Substitutions in a minibinder against a Parvibaculum CdiI C-terminal domain-containing protein

Target sequence (possibly one domain of the protein): MVLGFQPEMDFQRLIGWKLSEVTVDKCHVMFFFNNNHDLLNVADRFSYRSADGSCCYTYEIYGERQFLDVAAILWTAISDVEIVSRSELKLVFETGASISIFDNPRFRSWWFMPVTENGRKLWISDKDLDELTDEEIAAGAGTGQGSAGS

Starting binder, 86 residues: MTEFEARAEKEFYKIVDKMLAMQEREPFEAVAKENREDLERLWGSFSEEEQRIAVGVFKDVKNDLAPGFPREMRQIDAVFRQVAGL

The predicted pose of the binder on its target:
């Protein structure tokens, strides 16, 4: 049974991804990286912390009248990645600002769609089915989408 | 990939990923309505030549996501075919 952010997940490959666009709607925030080739979807919540700590907020999907500002990290690259816990992945940008993506075990709350040499892959918040054993899949682990290139 | 193809791909991913996010919390009817409205708006924004190219782009997006979301891709494909007159 594998839920949330796991230590063995290869999030180090996100280092160097340069944020190129962010889109916001009522049900998610999409972060586009590397001239819009690589995508991160946040469907529950994330937090932002500016480099000097002067601006910190949490943005909750389906929240009302919320502040959101990520302009300071546009066109900057991820410089470090930390799996803080099973519930939190922290992305540090080269400016020193950071965002944290939070896992919600009740539903699909984040997914990554990198483009690899073998095509676009899908990494989903519940579990990566390509990384699950047949026993884990039969037990209902994961969401039905795995990473083919991890 | 042409500049239009890249833009269309991005717009299709925005629509599809919104559907995938909505279905976790929204009733089916609301998701279906939003999908149709989004696809109608996007399709209507394309020229006739762009529309011909976009059919192939949508097929590629659907094929990329179908292994993980087979039911959802069948659903949105049916809507897209209606919108595009296919």
């Amino acid at each position: 049974m594998v839920l949330g952010f796991q230590p063995e997940m290869d999030f180090q490959r996100l280092i160097g991804w340069k944020l190129s666009e962010v889109t916001v709607d009522k049900c998610h925030v999409m972060f586009f990286f590397n001239n819009n080739h690589d995508l991160l979807n946040v469907a529950d919540r994330f937090s932002y912390r500016s480099a000097d700590g002067s601006c910190c907020y949490t943005y909750e999907i389906y929240g009302e009248r919320q502040f959101l500002d990520v302009a300071a990290i546009l066109w900057t690259a991820i410089s470090d990645v930390e799996i803080v816990s099973r519930s939190e992945l922290k992305l540090v940008f080269e400016t020193g600002a950071s965002i944290s993506i939070f896992d919600n075990p009740r539903f699909r709350s984040w997914w990554f769609m990198p483009v690899t040499e073998n095509g676009r892959k899908l990494w989903i918040s519940d579990k990566d089915l390509d990384e699950l054993t047949d026993e884990e899949i039969a037990a209902g682990a994961g969401t039905g989408q795995g990473s083919a290139g991890s | 990939m042409t500049e239009f193809e890249a833009r269309a791909e991005k717009e299709f991913y925005k629509i599809v990923d919104k559907m995938l996010a909505m279905q976790e919390r929204e009733p089916f009817e609301a998701v279906a309505k939003e999908n149709r409205e989004d696809l109608e708006r996007l399709w209507g924004s394309f020229s006739e030549e762009e529309q011909r190219i976009a059919v192939g782009v949508f097929k590629d997006v659907k094929n990329d996501l179908a292994p993980g979301f087979p039911r959802e891709m069948r659903q949105i494909d049916a809507v897209f075919r209606q919108v595009a007159g296919l």

The site lay mostly on the target's strands, where hydrophobic M30, F32, L39, W111, M113, L122 and I124 sat among polar residues such as E21, N41 and R120. Loops added C27, D44, Y62, F107 and R108. The binder lay against this surface mainly with helix 1, helped by helix 3 and two loops. The structures and all effects on binding are a prediction model's presumably reasonable guesses, and none was measured. Each design carried one substitution in the binder and was compared with the parent sequence, meaning the best one up to that point.

The first design was K18L, in helix 1, where the lysine had rested against the target's D25 and C27. Predicted binding was about unchanged, and the substitution was not kept. Leucine held both contacts and also reached the target's H28, so the lysine's charge seemed to matter little.

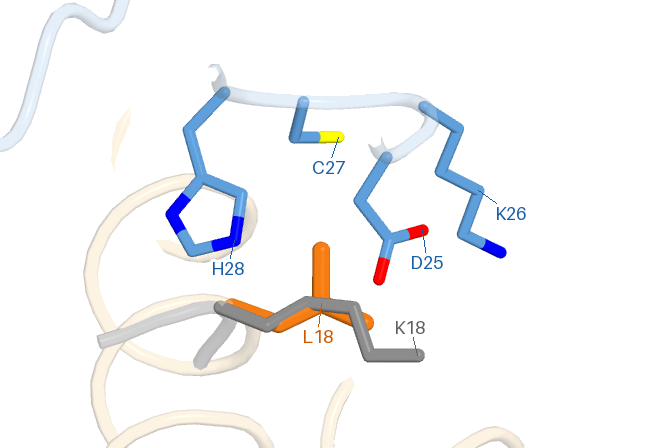
K18L beside target D25, K26, C27 and H28, with the old side chain gray, the new one orange and target residues blue. Throughout, dashed lines are the polar contacts of just the one model drawn; the discussion ignores those that don't recur across predictions.

K59E reversed a charge in helix 3, at a lysine with no consistent contact with the target. Computed binding went up, and this became the parent sequence. The glutamate made no lasting contact either. An effect on overall charge or on the binder's own helices is possible, but the contacts did not explain the gain.

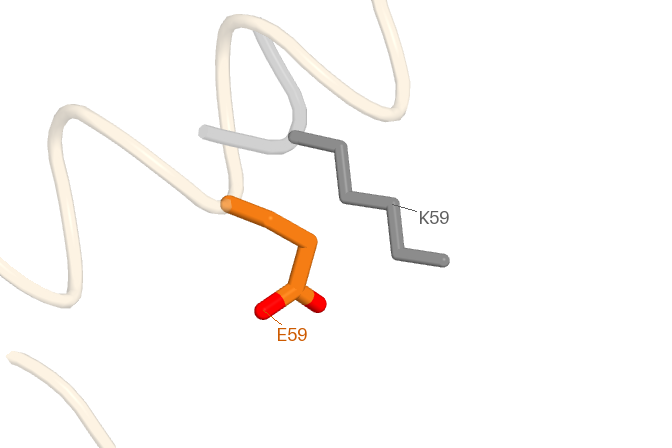
K59E, with no target residue near enough to be drawn.

E72D shortened an acidic side chain in helix 4 that had only grazed the target's R108. The design ranked worse. Aspartate did form a salt bridge with R108, and binder R71 formed one with target D130, but the binder shifted and its E26 lost a bridge to target K26. The new ion pairs apparently did not make up for the rearrangement.

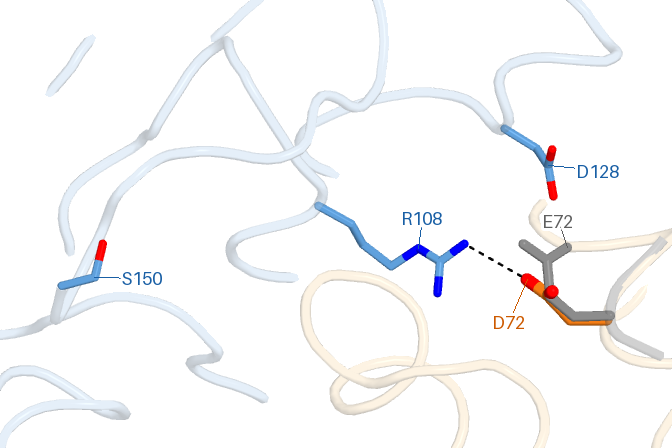
E72D with target R108, D128 and S150.

F69L replaced a loop phenylalanine that had nestled against the target's R108, W111, L122 and I124. Predicted binding was sharply reduced. Leucine reached only L122, the binder moved, and its K14 lost the salt bridge to target E21. A smaller, branched side chain probably could not span the patch that the flat ring had covered.

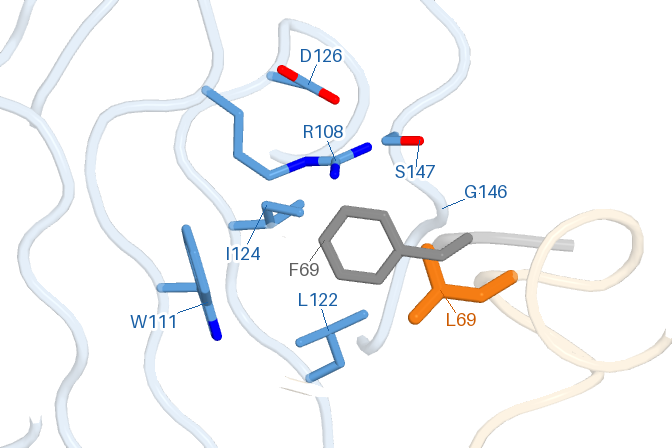
F69L among target residues including R108, W111, L122 and I124.

In E24Y, the original helix 1 glutamate had lain against the target's F107 and R108, making both a salt bridge and a backbone hydrogen bond with R108. Computed binding stayed about level, so the parent sequence was retained. Tyrosine kept the packing without either polar bond, while the binder shifted and its G68 backbone bonded to R108. That bond and the ring's packing may have offset the losses.

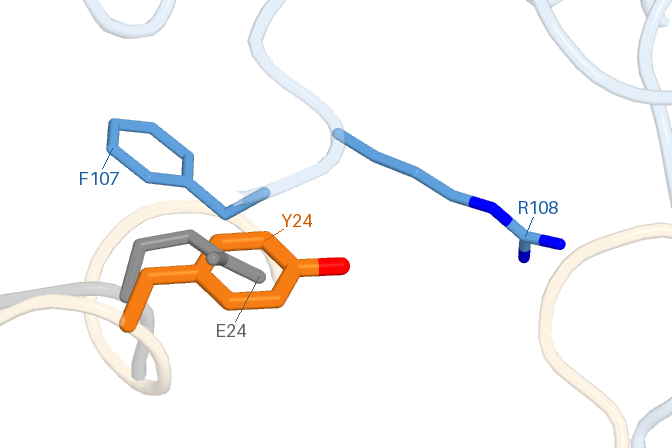
E24Y with target F107 and R108, the old binder laid onto the new pose.

K18L was then tried on the K59E background, where the lysine still touched target D25 and C27. Again the design ranked about the same and was not kept. Leucine added H28 as before. Elsewhere, binder G68 gained its bond to R108 and binder R25 lost two bonds to the target's backbone, changes that may have roughly cancelled.

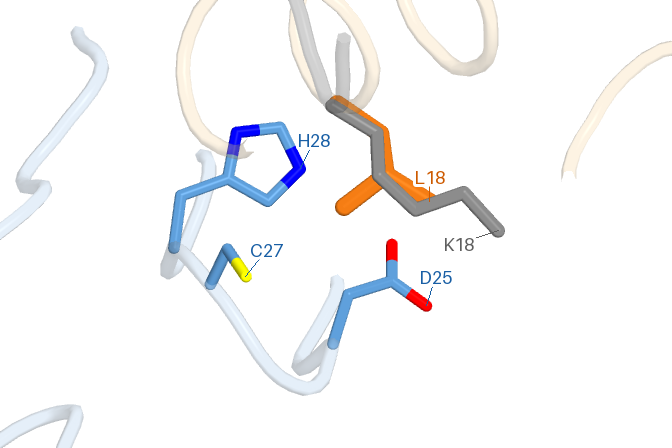
K18L with target D25, C27 and H28.

Q75M changed a helix 4 glutamine that had touched G149, near the target's C terminus. This substitution is expected to reduce affinity. Methionine settled against target L132, I137 and G140 in a shifted pose, while binder R25 lost its backbone bonds and binder E26 its bridge to target K26. The new hydrophobic contacts seem to have come at the expense of the established polar ones.

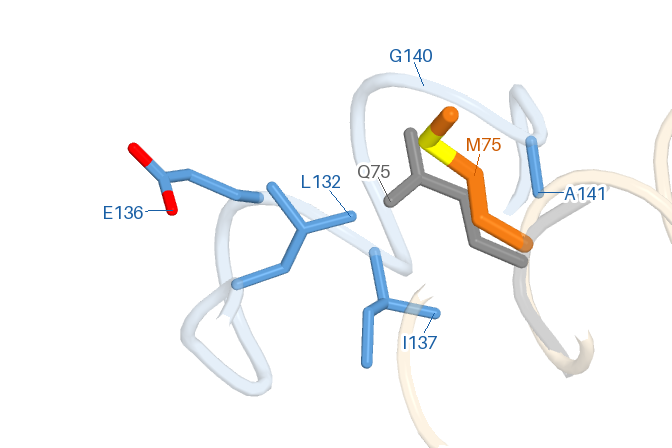
Q75M with target L132, E136, I137, G140 and A141, the old binder laid onto the new pose.

R25V removed an arginine at the end of helix 1 that had hydrogen bonded to the backbone of target A43 and I61, paired with D44 and leaned on Y62 and F107. Computed binding went down. Valine touched only Y62, and the neighbouring binder E26 lost its polar bonds to target K26 and Y62. These target loops probably needed the arginine's reach, charge and hydrogen bond donors.

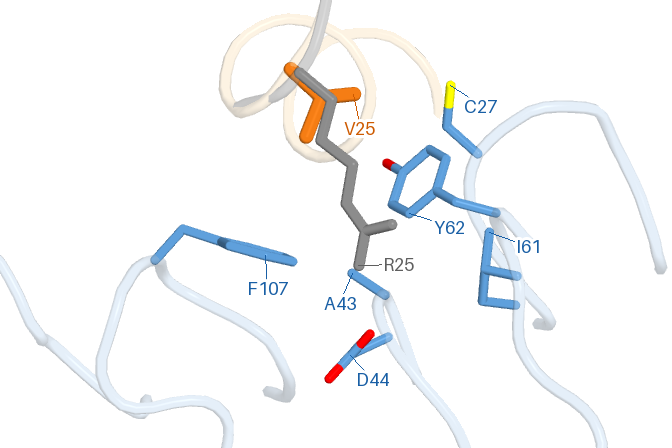
R25V with target C27, A43, D44, I61, Y62 and F107.

E34N neutralized a helix 2 glutamate that had formed a salt bridge with target K26. Predicted binding was improved, and the parent sequence became K59E/E34N. Asparagine had no regular partner on the target, but binder K18 picked up target H28 and binder G68 bonded to R108. The bridge was evidently dispensable, although the source of the gain remained unclear.

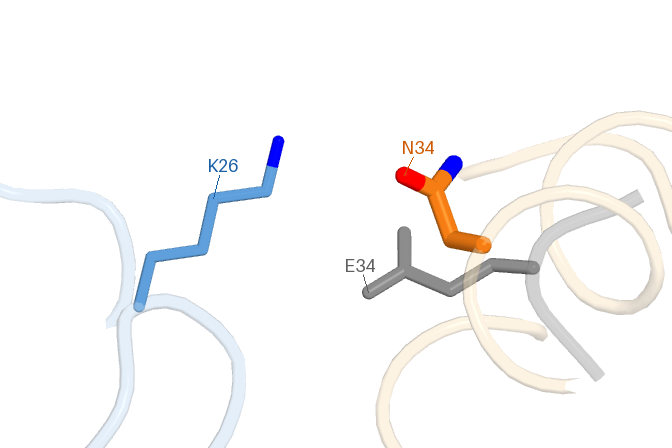
E34N with target K26.

D17Y sat in the middle of helix 1, where aspartate had contacted target M30, N41 and W111 and hydrogen bonded to the latter two. The design ranked far worse. Tyrosine lay against M30, L39, W111 and M113 but made neither bond. The ring was likely too bulky for this central spot, and it left N41 without its partner on the binder.

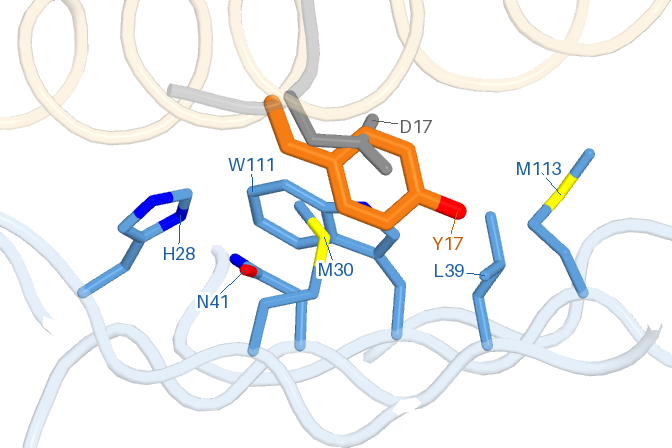
D17Y with target H28, M30, L39, N41, W111 and M113.

F69Y added a hydroxyl to the loop phenylalanine, which in this parent sequence touched target R108, W111 and I124. Computed binding fell steeply. Tyrosine kept R108 and I124 but lost W111, and the binder shifted. The hydroxyl may have been hard to fit into this largely hydrophobic patch. Leucine had also lost W111, which suggests that this contact needed the phenylalanine's particular shape.

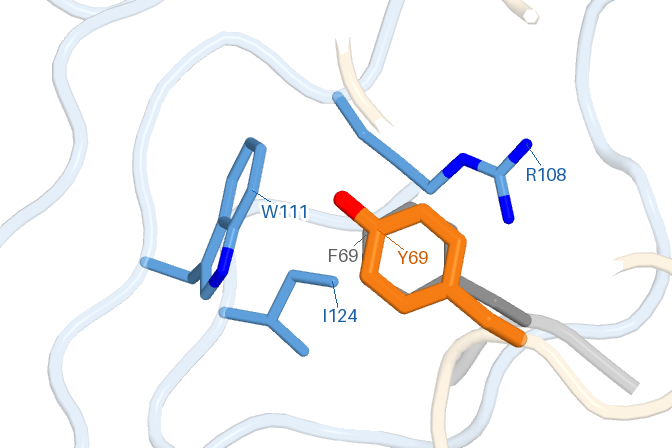
F69Y with target R108, W111 and I124.

L65E put an acid in place of a helix 3 leucine that had rested on target M113. It is expected to reduce affinity greatly. Glutamate still touched M113, but binder D17, E24 and R25 each lost a polar bond to the target. Holding a charge against a hydrophobic surface was probably costly and may have disturbed the wider interface.

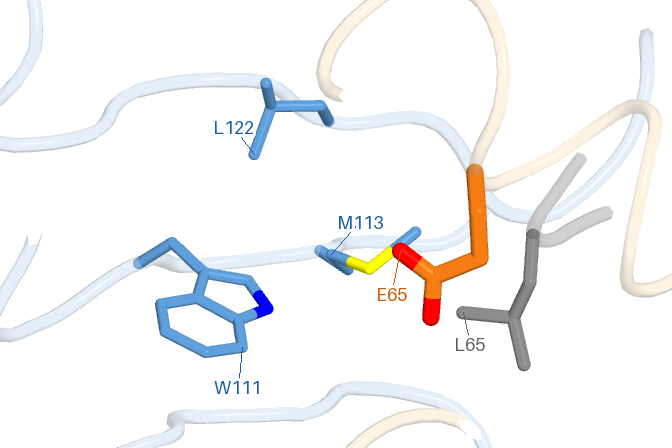
L65E with target W111, M113 and L122.

E9R reversed the charge of a helix 1 glutamate that had paired with target R120. Predicted binding was reduced. The new arginine sat close to R120, the pose moved, and binder Y13 no longer lay against R120. Repulsion in place of attraction was the likely cause.

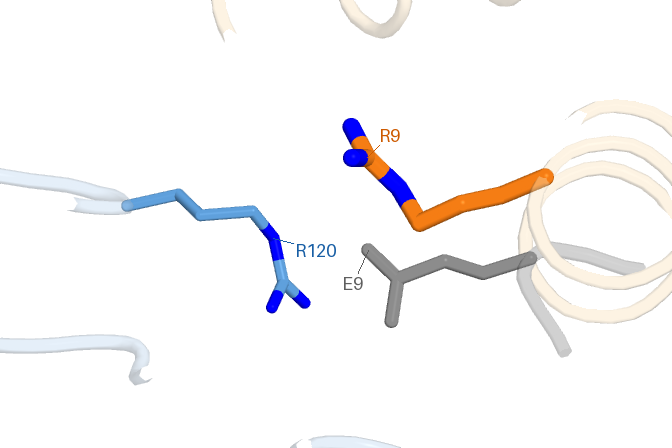
E9R with target R120.

L20M exchanged one hydrophobic residue for another in helix 1, where leucine had pressed against target W111. This design ranked much worse. Methionine still met W111, but the binder shifted, losing the bridge from its E9 to target R120 and the packing of its Y13 on L39 and its D17 on W111. Leucine's compact, branched shape may have seated the helix in a way the longer, flexible methionine could not.

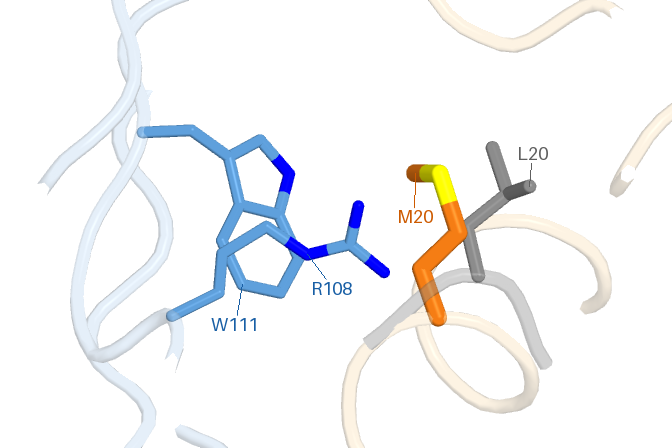
L20M with target R108 and W111, the old binder laid onto the new pose.

D17S returned to the aspartate that had touched target M30 and bonded to N41 and W111. Computed binding went up, making K59E/E34N/D17S the parent sequence. In a shifted pose, serine kept the M30 contact and the N41 bond while giving up W111. Together with the tyrosine result, this suggested a preference for a small side chain that could bond to N41, perhaps better still without a charge among the hydrophobic neighbours.

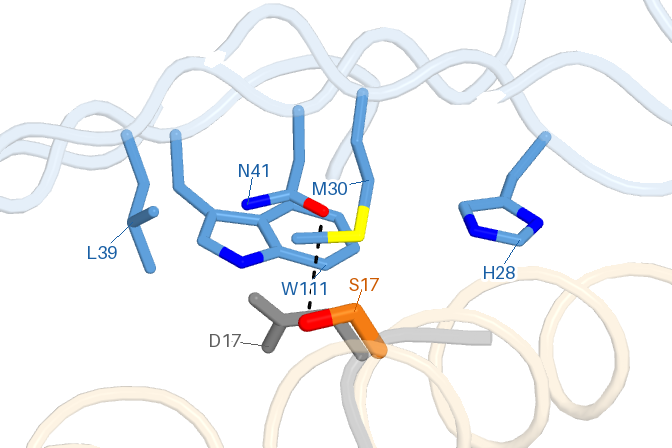
D17S with target H28, M30, L39, N41 and W111.

K18Y replaced the lysine that by now touched target D25, C27 and H28. The substitution is expected to reduce affinity. Tyrosine kept all three contacts, while binder E26 lost its packing on target Y62. The large ring may have fitted poorly, but the contacts offered no clear explanation.

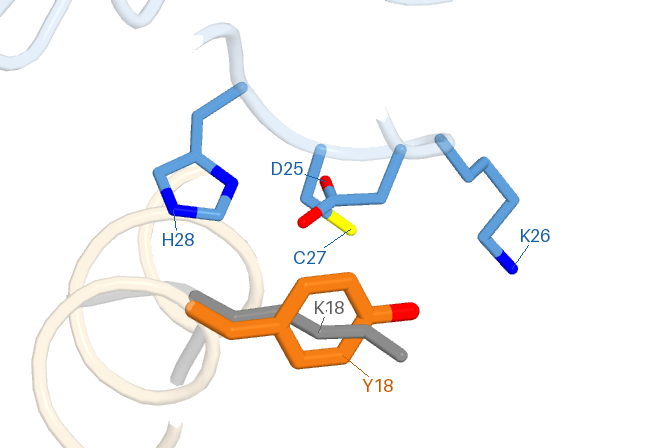
K18Y with target D25, K26, C27 and H28.

R71I changed a helix 4 arginine that had brushed target A148. Predicted binding was essentially unchanged, and the substitution was dropped. Isoleucine made no persistent contact, so this peripheral interaction probably contributed little.

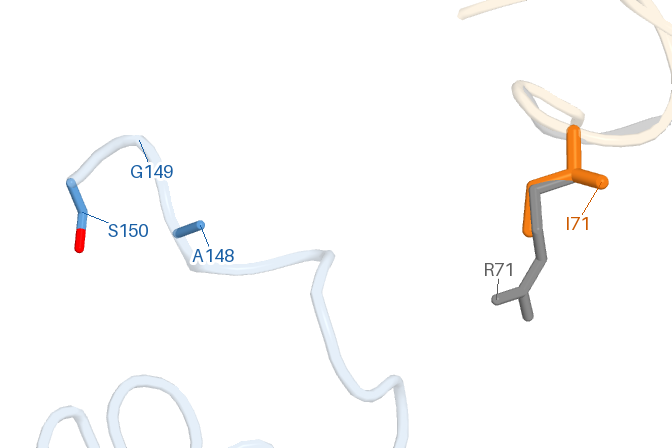
R71I with target A148, G149 and S150.

K18Q put a neutral amide in place of the lysine lying against target D25, C27 and H28. Computed binding held about steady, and the parent sequence stayed. Glutamine kept D25 and C27 but not H28. Binder E26 lost its packing on target Y62 here too, so that loss alone was unlikely to explain the tyrosine result.

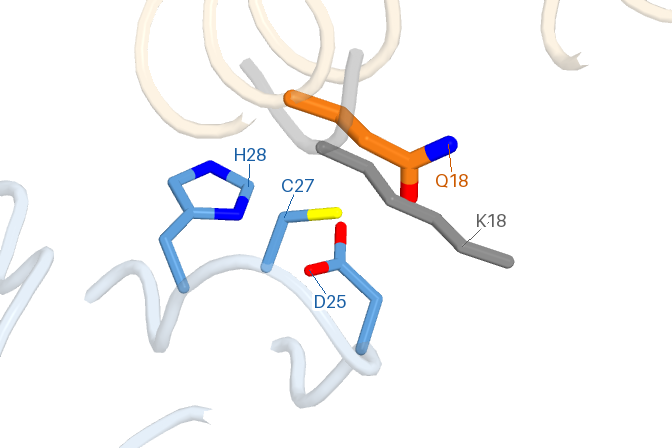
K18Q with target D25, C27 and H28.

K18H placed a small ring at the same position, where lysine had met those three target residues. It ranked about level with the parent sequence and was not adopted. Histidine kept all three contacts. The position thus seemed to tolerate varied chemistry, with only the largest ring tried carrying a cost.

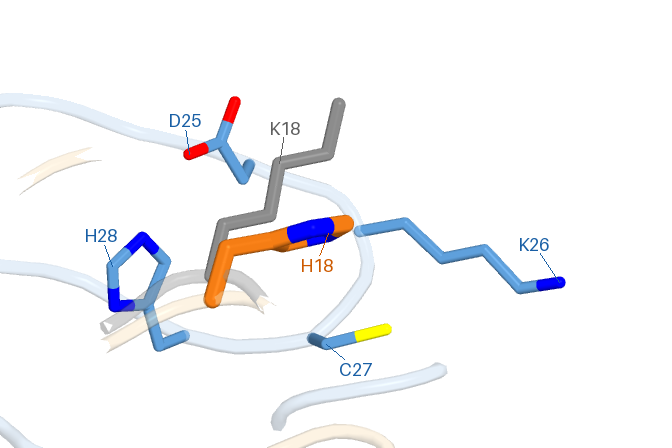
K18H with target D25, K26, C27 and H28.

The best design overall was D17S/E34N/K59E, which ranked far better than the start and had a confidently predicted interface.

Final sequence: MTEFEARAEKEFYKIVSKMLAMQEREPFEAVAKNNREDLERLWGSFSEEEQRIAVGVFEDVKNDLAPGFPREMRQIDAVFRQVAGL

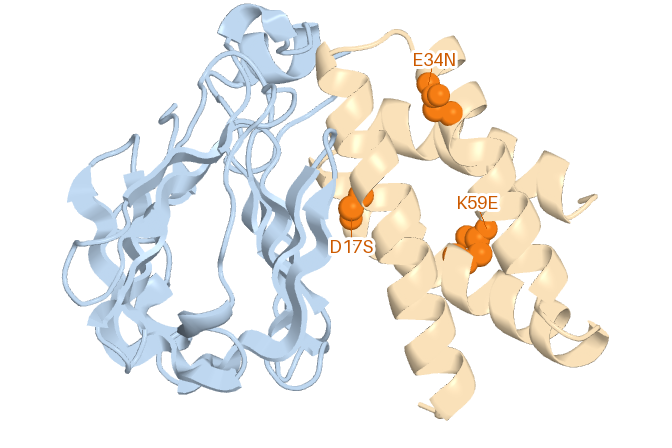
The final complex, with the target pale blue, the binder pale orange and the side chains that differ from the start as orange spheres.

The predictions favored a closely fitted hydrophobic centre on the binder: L20 on target W111, L65 on target M113, and F69 against target R108, W111 and I124. Even conservative changes at 20 and 69, or a charge at 65, greatly reduced predicted binding. At binder position 17 they favored a small, neutral hydrogen bonding partner for target N41, and strongly disfavored a bulky ring.

Around that centre, the predictions favored an acid at binder position 9 facing target R120, and an arginine at 25 reaching target D44 and the nearby backbone. Binder positions 18, 24 and 71 were more forgiving, apart from tyrosine at 18. Asparagine at 34 and glutamate at 59 were preferred without any steady contact with the target. Helix 4 did better with E72 and Q75 left alone, since the new contacts offered by substitutions there came with a shifted pose and weaker computed binding.